Q: The target is 2,3,4,5-tetrahydropyridine-2,6-dicarboxylate N-acetyltransferase.

Target sequence: MATILPYKGVYPRIHESVFLAEGACVIGDVEIGEDSSVWFNAVIRGDVCPITIGCRTSVQDNAALHVTHDTGPLHIGSDVTIGHGAVLHACRIEDHVLVGMGSTLLDDCVAEPFSIVAAGALVRQGFAIPSGMLAAGVPAKIMRPLTDTEKKVVTESPGNYVRYVAEYRAGGYEGRQS

Starting antibody Fv: VH: EVQLVQSGAEVKKPGASVKVSCKASGYIFTYFQIYWVRQAPGQGLEWIGEIFPLYIIINFNEKFKSRATLTVDTSTSTAYLELSSLRSEDTAVYYCARAFPPGYWGQGTLVTVSS VL: DIQMTQSPSSLSASVGDRVTITCKASQNVGRYLAWFQQKPGKAPKGLIYSATSLQSGVPSRFSGSGSGTDFTLTISSLQPEDFATYYCQQDRIAPHTFGQGTKVEIK

Folding the sequences together gives this model.
């Protein structure tokens, strides 16, 4: 079962279509849009500031999403891929971004549409990643424009995760019995 | 297809209690709060309270807190509202609804309180 | 408690008219605002959730706008089936109060 908790009386607003894997935790002022998915042991904690997550976005296994008290909300758009074990804190991720596994995105950083944060990258506070660019490294730097293959991965990954959810549900996972 | 199906109409005398049931289907019952709302004849909608089945977290409109009891049976996916010490002004249609998305309402249960 | 005040309390309109109903919260409710339609003898039907999101199966002539304390429901071109009473509700903090309702009648 997933863990869903209010914080100071404010409940998460999770669209009914959202897949919540075992060990997923969603706390407080969190909105999650249609066809998004929260995978095993991911933690989304919108306690001291809001978290918004758009549609068809995957928050993959062991990702940690948090905010800064009062001043640092977390915004994640639609058609975003949040890779396994990524840590996002009080930042802004626009639509069609791929956040690589094990990366760390700090307060007030911005990833513009159709950008990639490479696996293991550390995106420092306030850093901006322009649309269509790859950011990589510790600390992350703008490396180059995305290749055609990378653009395809970014655009297809959301649909792949929507399909994976359907496959999990067909196999009886999440306890969906009507 | 999310459905909320309520128990039938009740006629009660002042001072009695009523228990209305709401059976949910088509979704994971424990993940969503159930609201209880009533509507007196010719009046607007009045929120009574909510129950979150996952941890049995209950909140009331203060007006009802002393007389209302909210429970769930997770094995049957059923929520219950019990209202005690009934008065004539408690005559209303009582609805259950799923808190979010808010489009799923039971059909309503008319409770009539008369001597 | 958070008070929800709708304006107007009632209105008369013709088929094809653009109808606007407002809802004001006494405290900031963010995007935690829903709109409902109710016809006599029926349970309320959800129209808009999270201030702006259209409920599945609701015609696109319905739209919601606003955040914080000031919210608007708009029907771009009124249809015969739209004559009903409309309610807003905040669902940020219990009690999750409703507005008093707006009755939309045939002119």
């Amino acid at each position: 079962m997933a863990t869903i908790l209010p914080y100071k009386g404010v409940y998460p607003r999770i669209h009914e279509s959202v897949f919540l894997a075992e060990g997923a935790c969603v706390i407080g002022d969190v909105e999650i849009g249609e066809d998004s998915s929260v995978w095993f042991n991911a933690v989304i904690r919108g306690d001291v500031c809001p978290i918004t997550i758009g549609c068809r976005t995957s928050v993959q296994d062991n990702a940690a999403l948090h905010v800064t008290h009062d001043t640092g909300p977390l915004h994640i758009g639609s058609d975003v891929t949040i890779g396994h074990g990524a840590v996002l804190h009080a930042c802004r991720i626009e639509d069609h971004v791929l956040v690589g596994m094990g990366s760390t995105l700090l307060d007030d950083c911005v990833a513009e549409p159709f950008s990639i944060v490479a696996a293991g990258a550390l995106v420092r506070q306030g850093f901006a990643i322009p649309s269509g660019m790859l950011a990589a490294g510790v600390p992350a730097k703008i490396m180059r424009p995305l290749t055609d293959t990378e653009k395809k991965v970014v655009t297809e990954s959301p649909g792949n995760y929507v399909r994976y959810v359907a496959e999990y549900r067909a196999g009886g996972y999440e306890g969906r019995q009507s | 297809e999310v459905q909320l199906v309520q128990s039938g109409a009740e006629v009660k005398k002042p001072g009695a209690s009523v228990k209305v049931s709401c059976k949910a289907s088509g979704y994971i019952f424990t993940y969503f709060q159930i609201y209880w709302v009533r509507q007196a004849p010719g009046q607007g909608l009045e929120w009574i309270g909510e129950i979150f089945p996952l941890y049995i977290i209950i909140n009331f409109n203060e007006k009802f807190k002393s007389r209302a009891t909210l429970t769930v049976d997770t094995s049957t996916s059923t929520a219950y509202l019990e209202l005690s010490s009934l008065r004539s002004e408690d005559t209303a249609v009582y609805y259950c609804a799923r808190a979010f998305p808010p489009g799923y309402w039971g059909q309503g249960t008319l409770v009539t309180v008369s001597s | 408690d958070i008070q929800m005040t709708q304006s107007p309390s009632s209105l008369s309109a013709s088929v094809g008219d653009r109808v606007t109903i407002t809802c004001k919260a006494s405290q900031n409710v963010g995007r935690y605002l829903a709109w409902f339609q109710q016809k006599p003898g029926k349970a309320p039907k959800g129209l808009i959730y999270s201030a702006t999101s259209l409920q599945s199966g609701v015609p696109s002539r319905f739209s919601g706008s606003g955040s914080g304390t000031d919210f608007t429901l708009t029907i771009s071109s009124l249809q015969p089936e739209d004559f009903a009473t409309y309610y807003c509700q905040q669902d940020r903090i219990a009690p999750h109060t409703f507005g008093q309702g707006t009755k939309v009648e045939i002119k």

All structures and binding outcomes here are computer predictions, not measurements.

Numbering each chain sequentially, with H: for heavy and L: for light, what does L:Y32R in CDR-L1 do?

A: Predicted binding is improved, and this variant becomes the baseline. The tyrosine lies against target V10, R13 and D29, hydrogen-bonding to D29 and the Y11 backbone. Arginine gives up V10 but keeps the backbone bond and forms a salt bridge with D29. That bridge, with a new bond from H:Y35 to target R13, may outweigh the repulsion between the two arginines.

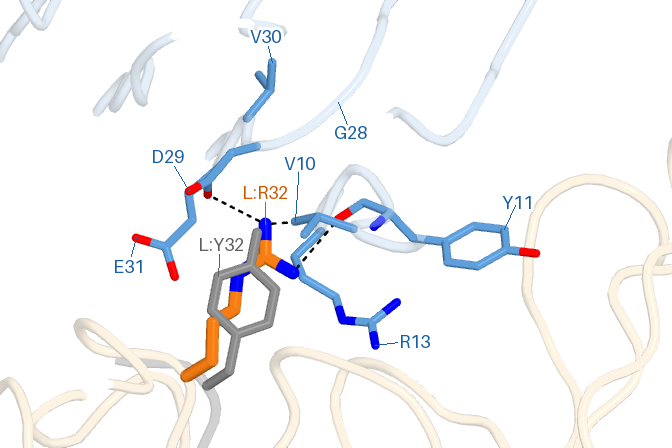
L:Y32R near target Y11, R13 and D29, with the old side chain gray, the new one orange and the target blue. These views use one predicted model apiece and draw its polar contacts as dashes; a bond that most other predictions lack is treated as absent in the text.

Q: What about H:I28T with H:F32R, both in CDR-H1?

A: Predicted affinity falls, so neither is kept. Threonine retains the isoleucine's contact with target R176 but loses G175. Arginine trades the phenylalanine's contact with target E16 for a hydrogen bond to the I14 backbone, and H:Y35 lets go of R13. Either change could be responsible.

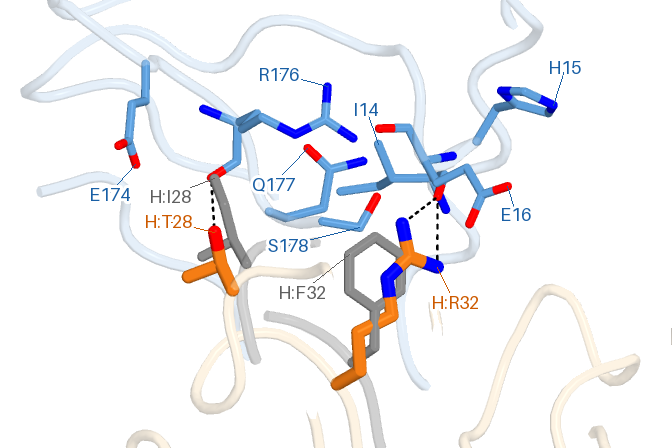
H:F32R and H:I28T with target I14, E16 and R176.

Q: And H:R98K in CDR-H3, together with the reversal L:R32Y?

A: The modelled interaction gets stronger, making this the baseline. Lysine keeps the arginine's salt bridge to target E16, which now also meets H:V2. The restored tyrosine covers target V10, R13 and D29, hydrogen-bonds to D29 and removes the charge repulsion. L:S50 replaces H:Y35 in bonding to target R13. Only H:R98K now separates this design from the start, so the lysine accounts for the net gain, perhaps by fitting more compactly beside E16.

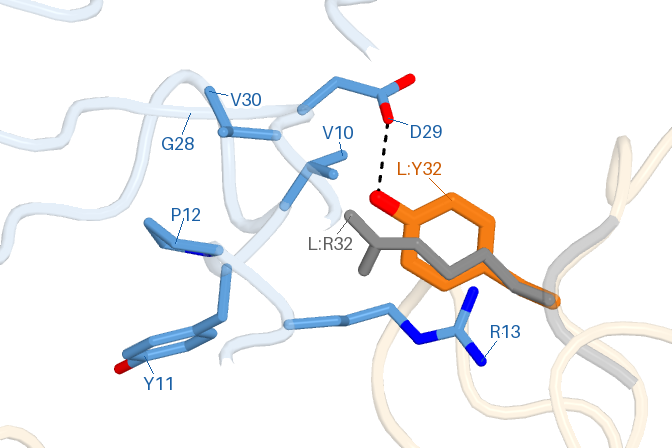
L:R32Y with target V10, R13 and D29.

Q: How does H:F52M in CDR-H2 fare?

A: Predicted binding is sharply reduced, and the phenylalanine stays. Both side chains touch target I4 and Y11, so the contacts alone do not explain it. A flat, rigid ring may fit this hydrophobic patch better than a flexible chain.

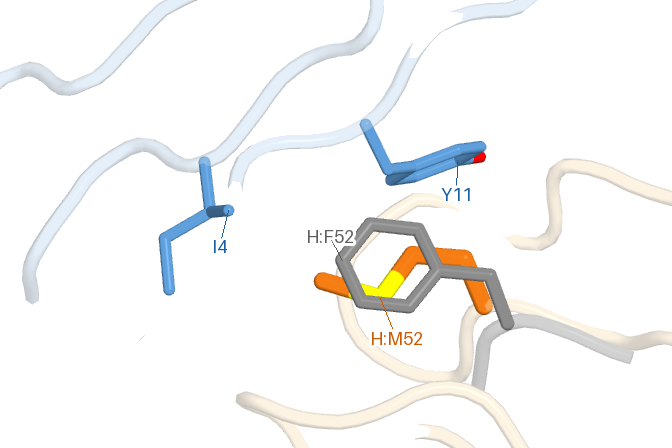
H:F52M with target I4 and Y11.

Q: What happens with H:Y31M in CDR-H1?

A: The modelled interaction gets much weaker, and the change is dropped. Tyrosine rests against target I4 and L20 and hydrogen-bonds to the A2 backbone, whereas methionine keeps only I4. The site seems to favor a broad ring with a polar tip.

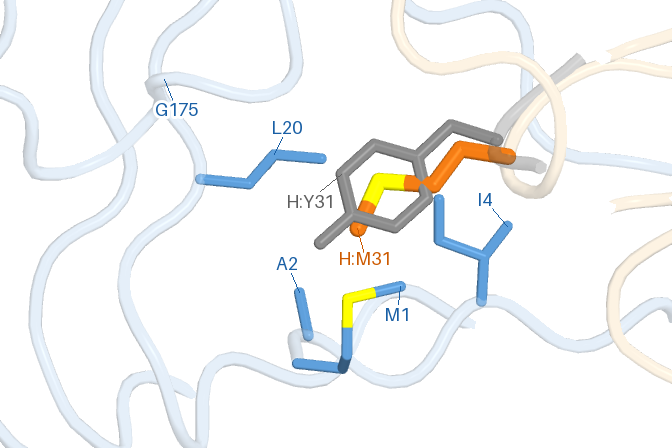
H:Y31M with target A2, I4 and L20.

Q: And H:I28T by itself?

A: It is predicted to impair binding, so the baseline stands. Isoleucine now lies against target E174, and threonine exchanges that for a hydrogen bond to the G175 backbone. The bond apparently does not repay the lost nonpolar contact.

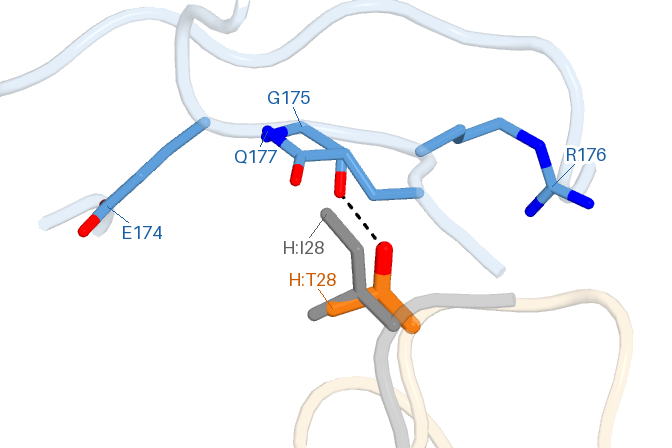
H:I28T with target E174 and G175.

Q: What does H:L54Y in CDR-H2 do?

A: Predicted affinity falls steeply, and the leucine is retained. It only grazes target M1, A2 and I4, while tyrosine presses against A2 and T3 and bonds to the A2 backbone. The added contacts leave the loss unexplained, though the larger ring might crowd the target's N-terminus.

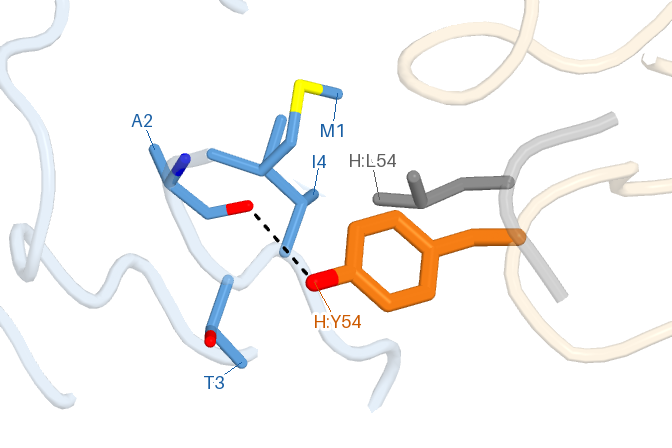
H:L54Y with target M1, A2, T3 and I4.

Q: How about H:N59V in CDR-H2 with L:I93T in CDR-L3?

A: Predicted binding is greatly reduced, and both are discarded. The asparagine brushes target Y11 and the isoleucine sits against G9, but neither replacement holds a stable contact. These light touches may matter, although the two effects cannot be separated.

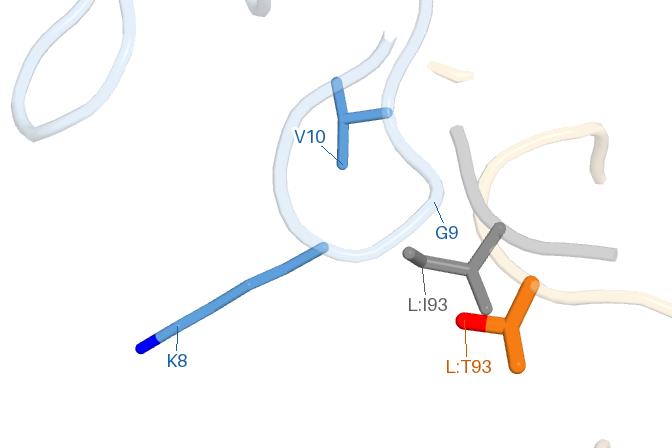
L:I93T with target K8, G9 and V10.

Q: What comes of L:Y32W?

A: The modelled interaction gets weaker, so tyrosine remains. Tryptophan keeps target R13 and reaches E31, but loses V10 and D29, while L:S50 loses its bond to R13. Tyrosine and arginine both make a polar link to D29, suggesting that this matters more than ring size.

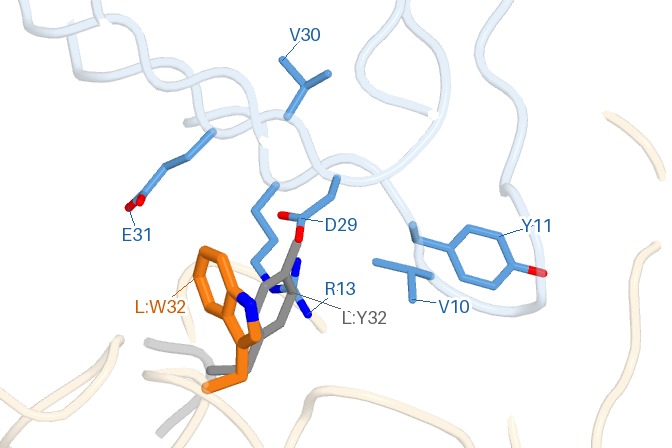
L:Y32W with target V10, R13, D29 and E31.

Q: And H:I28T combined with H:K98R?

A: The pair is predicted to impair binding severely and is not kept. Threonine leaves target E174 and just skims Q177. Arginine preserves the E16 salt bridge, but H:V2 loses E16, and H:Y31 loses A2 and L20 while gaining R176. The drop exceeds that of H:I28T alone, which supports lysine at H:98.

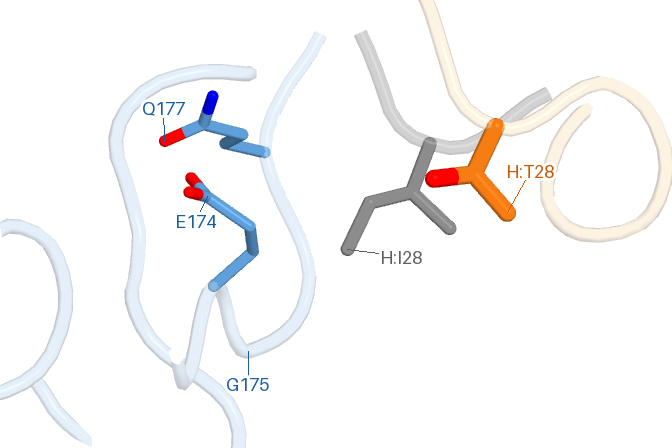
H:I28T with target E174, G175 and Q177.

Q: What is the effect of H:F100W in CDR-H3?

A: Predicted affinity falls, leaving the baseline in place. Both rings lie against target R13 and I14, so the contacts offer no clear cause. Tryptophan may simply be too bulky here.

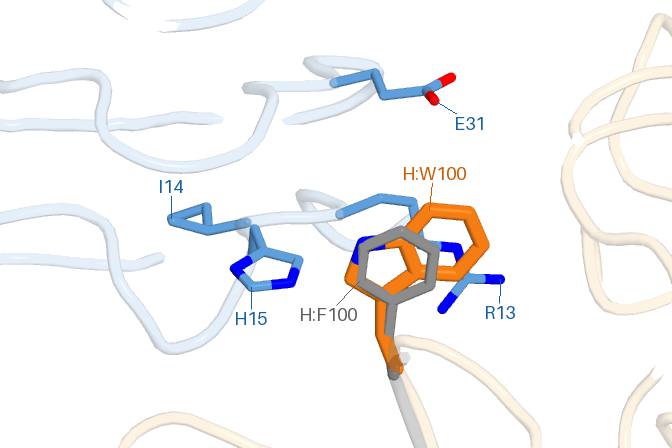
H:F100W with target R13 and I14.

Q: How does L:S50K in CDR-L2 turn out?

A: Predicted binding is much reduced, and the serine stays. It hydrogen-bonds to both target R13 and E31, whereas lysine forms a salt bridge with E31 and drops R13. L:D91 gains a backbone bond to R13, but L:Y32 and L:R92 lose target V10, and L:R92 loses its D29 salt bridge. The long, charged side chain seems to unsettle the surrounding network.

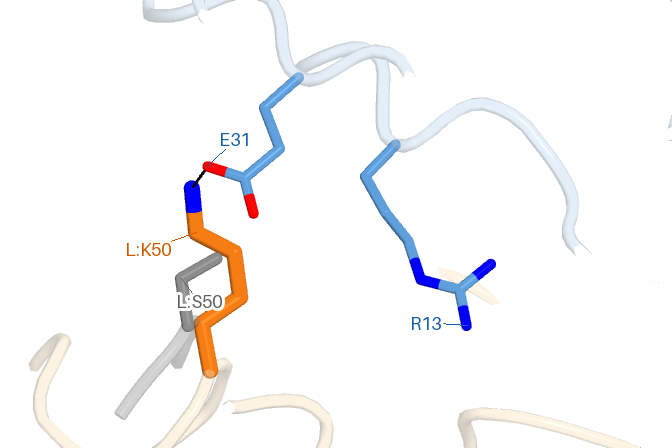
L:S50K with target R13 and E31.

Q: What about H:Y55L in CDR-H2?

A: Predicted binding is essentially unchanged, and the baseline keeps tyrosine. The ring leans on target L5, while leucine only brushes I4, L5 and P6. H:L54 settles against target I4, possibly compensating, so a ring appears dispensable here.

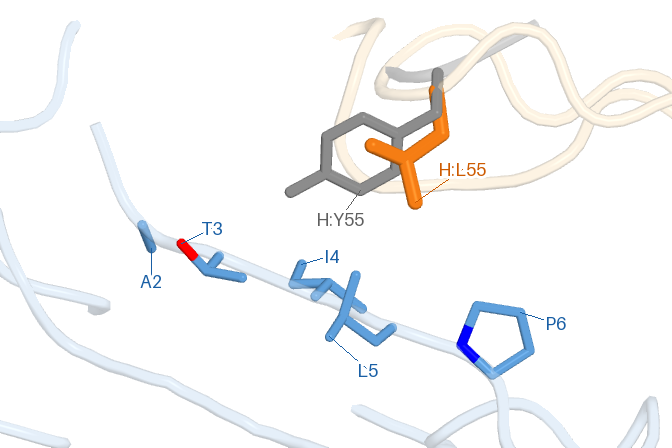
H:Y55L with target I4, L5 and P6.

Q: And H:Y31S with H:Y55F?

A: Predicted affinity falls heavily, and neither carries forward. The variant has no reliable modelled arrangement on the target, so its contacts are unknown. Serine removes the ring that meets target A2, I4 and L20, while phenylalanine removes only a hydroxyl from the ring beside L5. The single changes at these positions make H:Y31S the likelier cause, though it is not isolated.

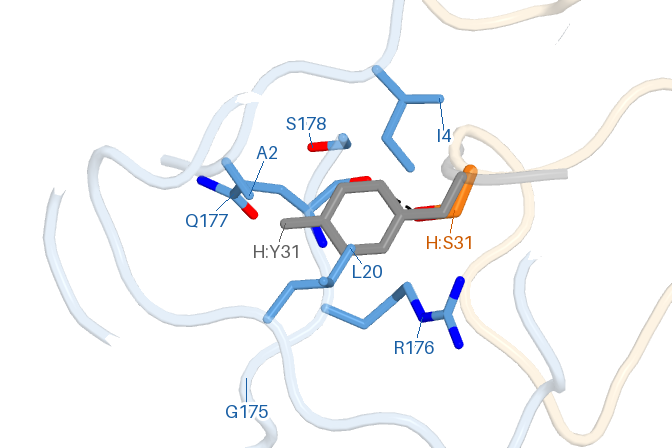
H:Y31S with target A2, I4 and L20.

Q: What does H:I28K do?

A: The modelled interaction gets weaker, so isoleucine is retained. Lysine also touches target E174 but forms no salt bridge with it. A nearby opposite charge seems insufficient reason to replace a branched hydrophobic side chain.

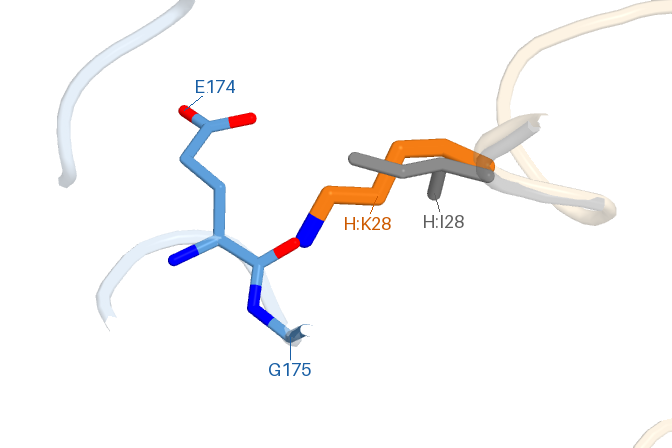
H:I28K with target E174 and G175.

Q: And H:I28Y with H:F52R?

A: Predicted binding is strongly reduced, and both are dropped. Tyrosine contacts target M1 instead of E174, and arginine keeps Y11 but loses I4. H:I57 shifts from target P6 to Y11, and L:R92 loses V10. Putting a charge against the hydrophobic patch is plausibly costly, but either change may contribute.

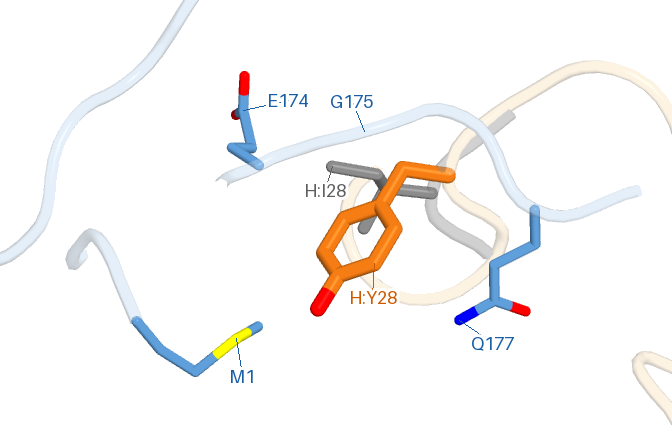
H:I28Y with target M1 and E174.

Q: Which design is best overall?

A: It is the starting antibody with H:R98K alone. Its predicted binding is greatly improved over the start, with moderate confidence in the modelled interface.

Final sequence: VH: EVQLVQSGAEVKKPGASVKVSCKASGYIFTYFQIYWVRQAPGQGLEWIGEIFPLYIIINFNEKFKSRATLTVDTSTSTAYLELSSLRSEDTAVYYCAKAFPPGYWGQGTLVTVSS VL: DIQMTQSPSSLSASVGDRVTITCKASQNVGRYLAWFQQKPGKAPKGLIYSATSLQSGVPSRFSGSGSGTDFTLTISSLQPEDFATYYCQQDRIAPHTFGQGTKVEIK

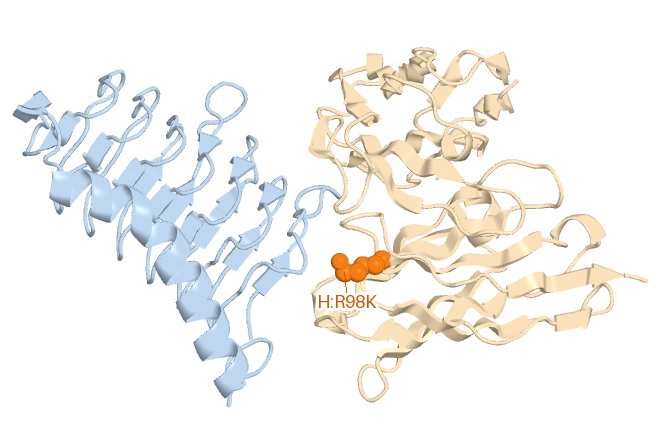
The final complex, with the target pale blue, the binder pale orange and the changed side chain H:K98 as orange spheres.

Q: What does this target want from a binder?

A: The predictions favor aromatic rings on its hydrophobic N-terminal stretch: H:Y31 against target I4 and L20, bonding to the A2 backbone, and H:F52 against I4 and Y11. Methionine replaces neither. At target E16 they prefer lysine to arginine at H:98, supported by H:F32 and H:Y104, and they keep H:F100 against R13 and I14.

Around target R13, D29 and E31, they favor a polar network: tyrosine or arginine at L:32 to engage D29, a small serine at L:50, and salt bridges from L:R31 and L:R92. At the edge, isoleucine suits H:28, while H:55 tolerates leucine.

The predictions discourage larger rings at H:54, H:100 and L:32, and lysine at H:28 or L:50 despite the neighboring target glutamates. A new hydrogen bond or salt bridge is no guarantee of better predicted binding, especially when existing contacts are lost.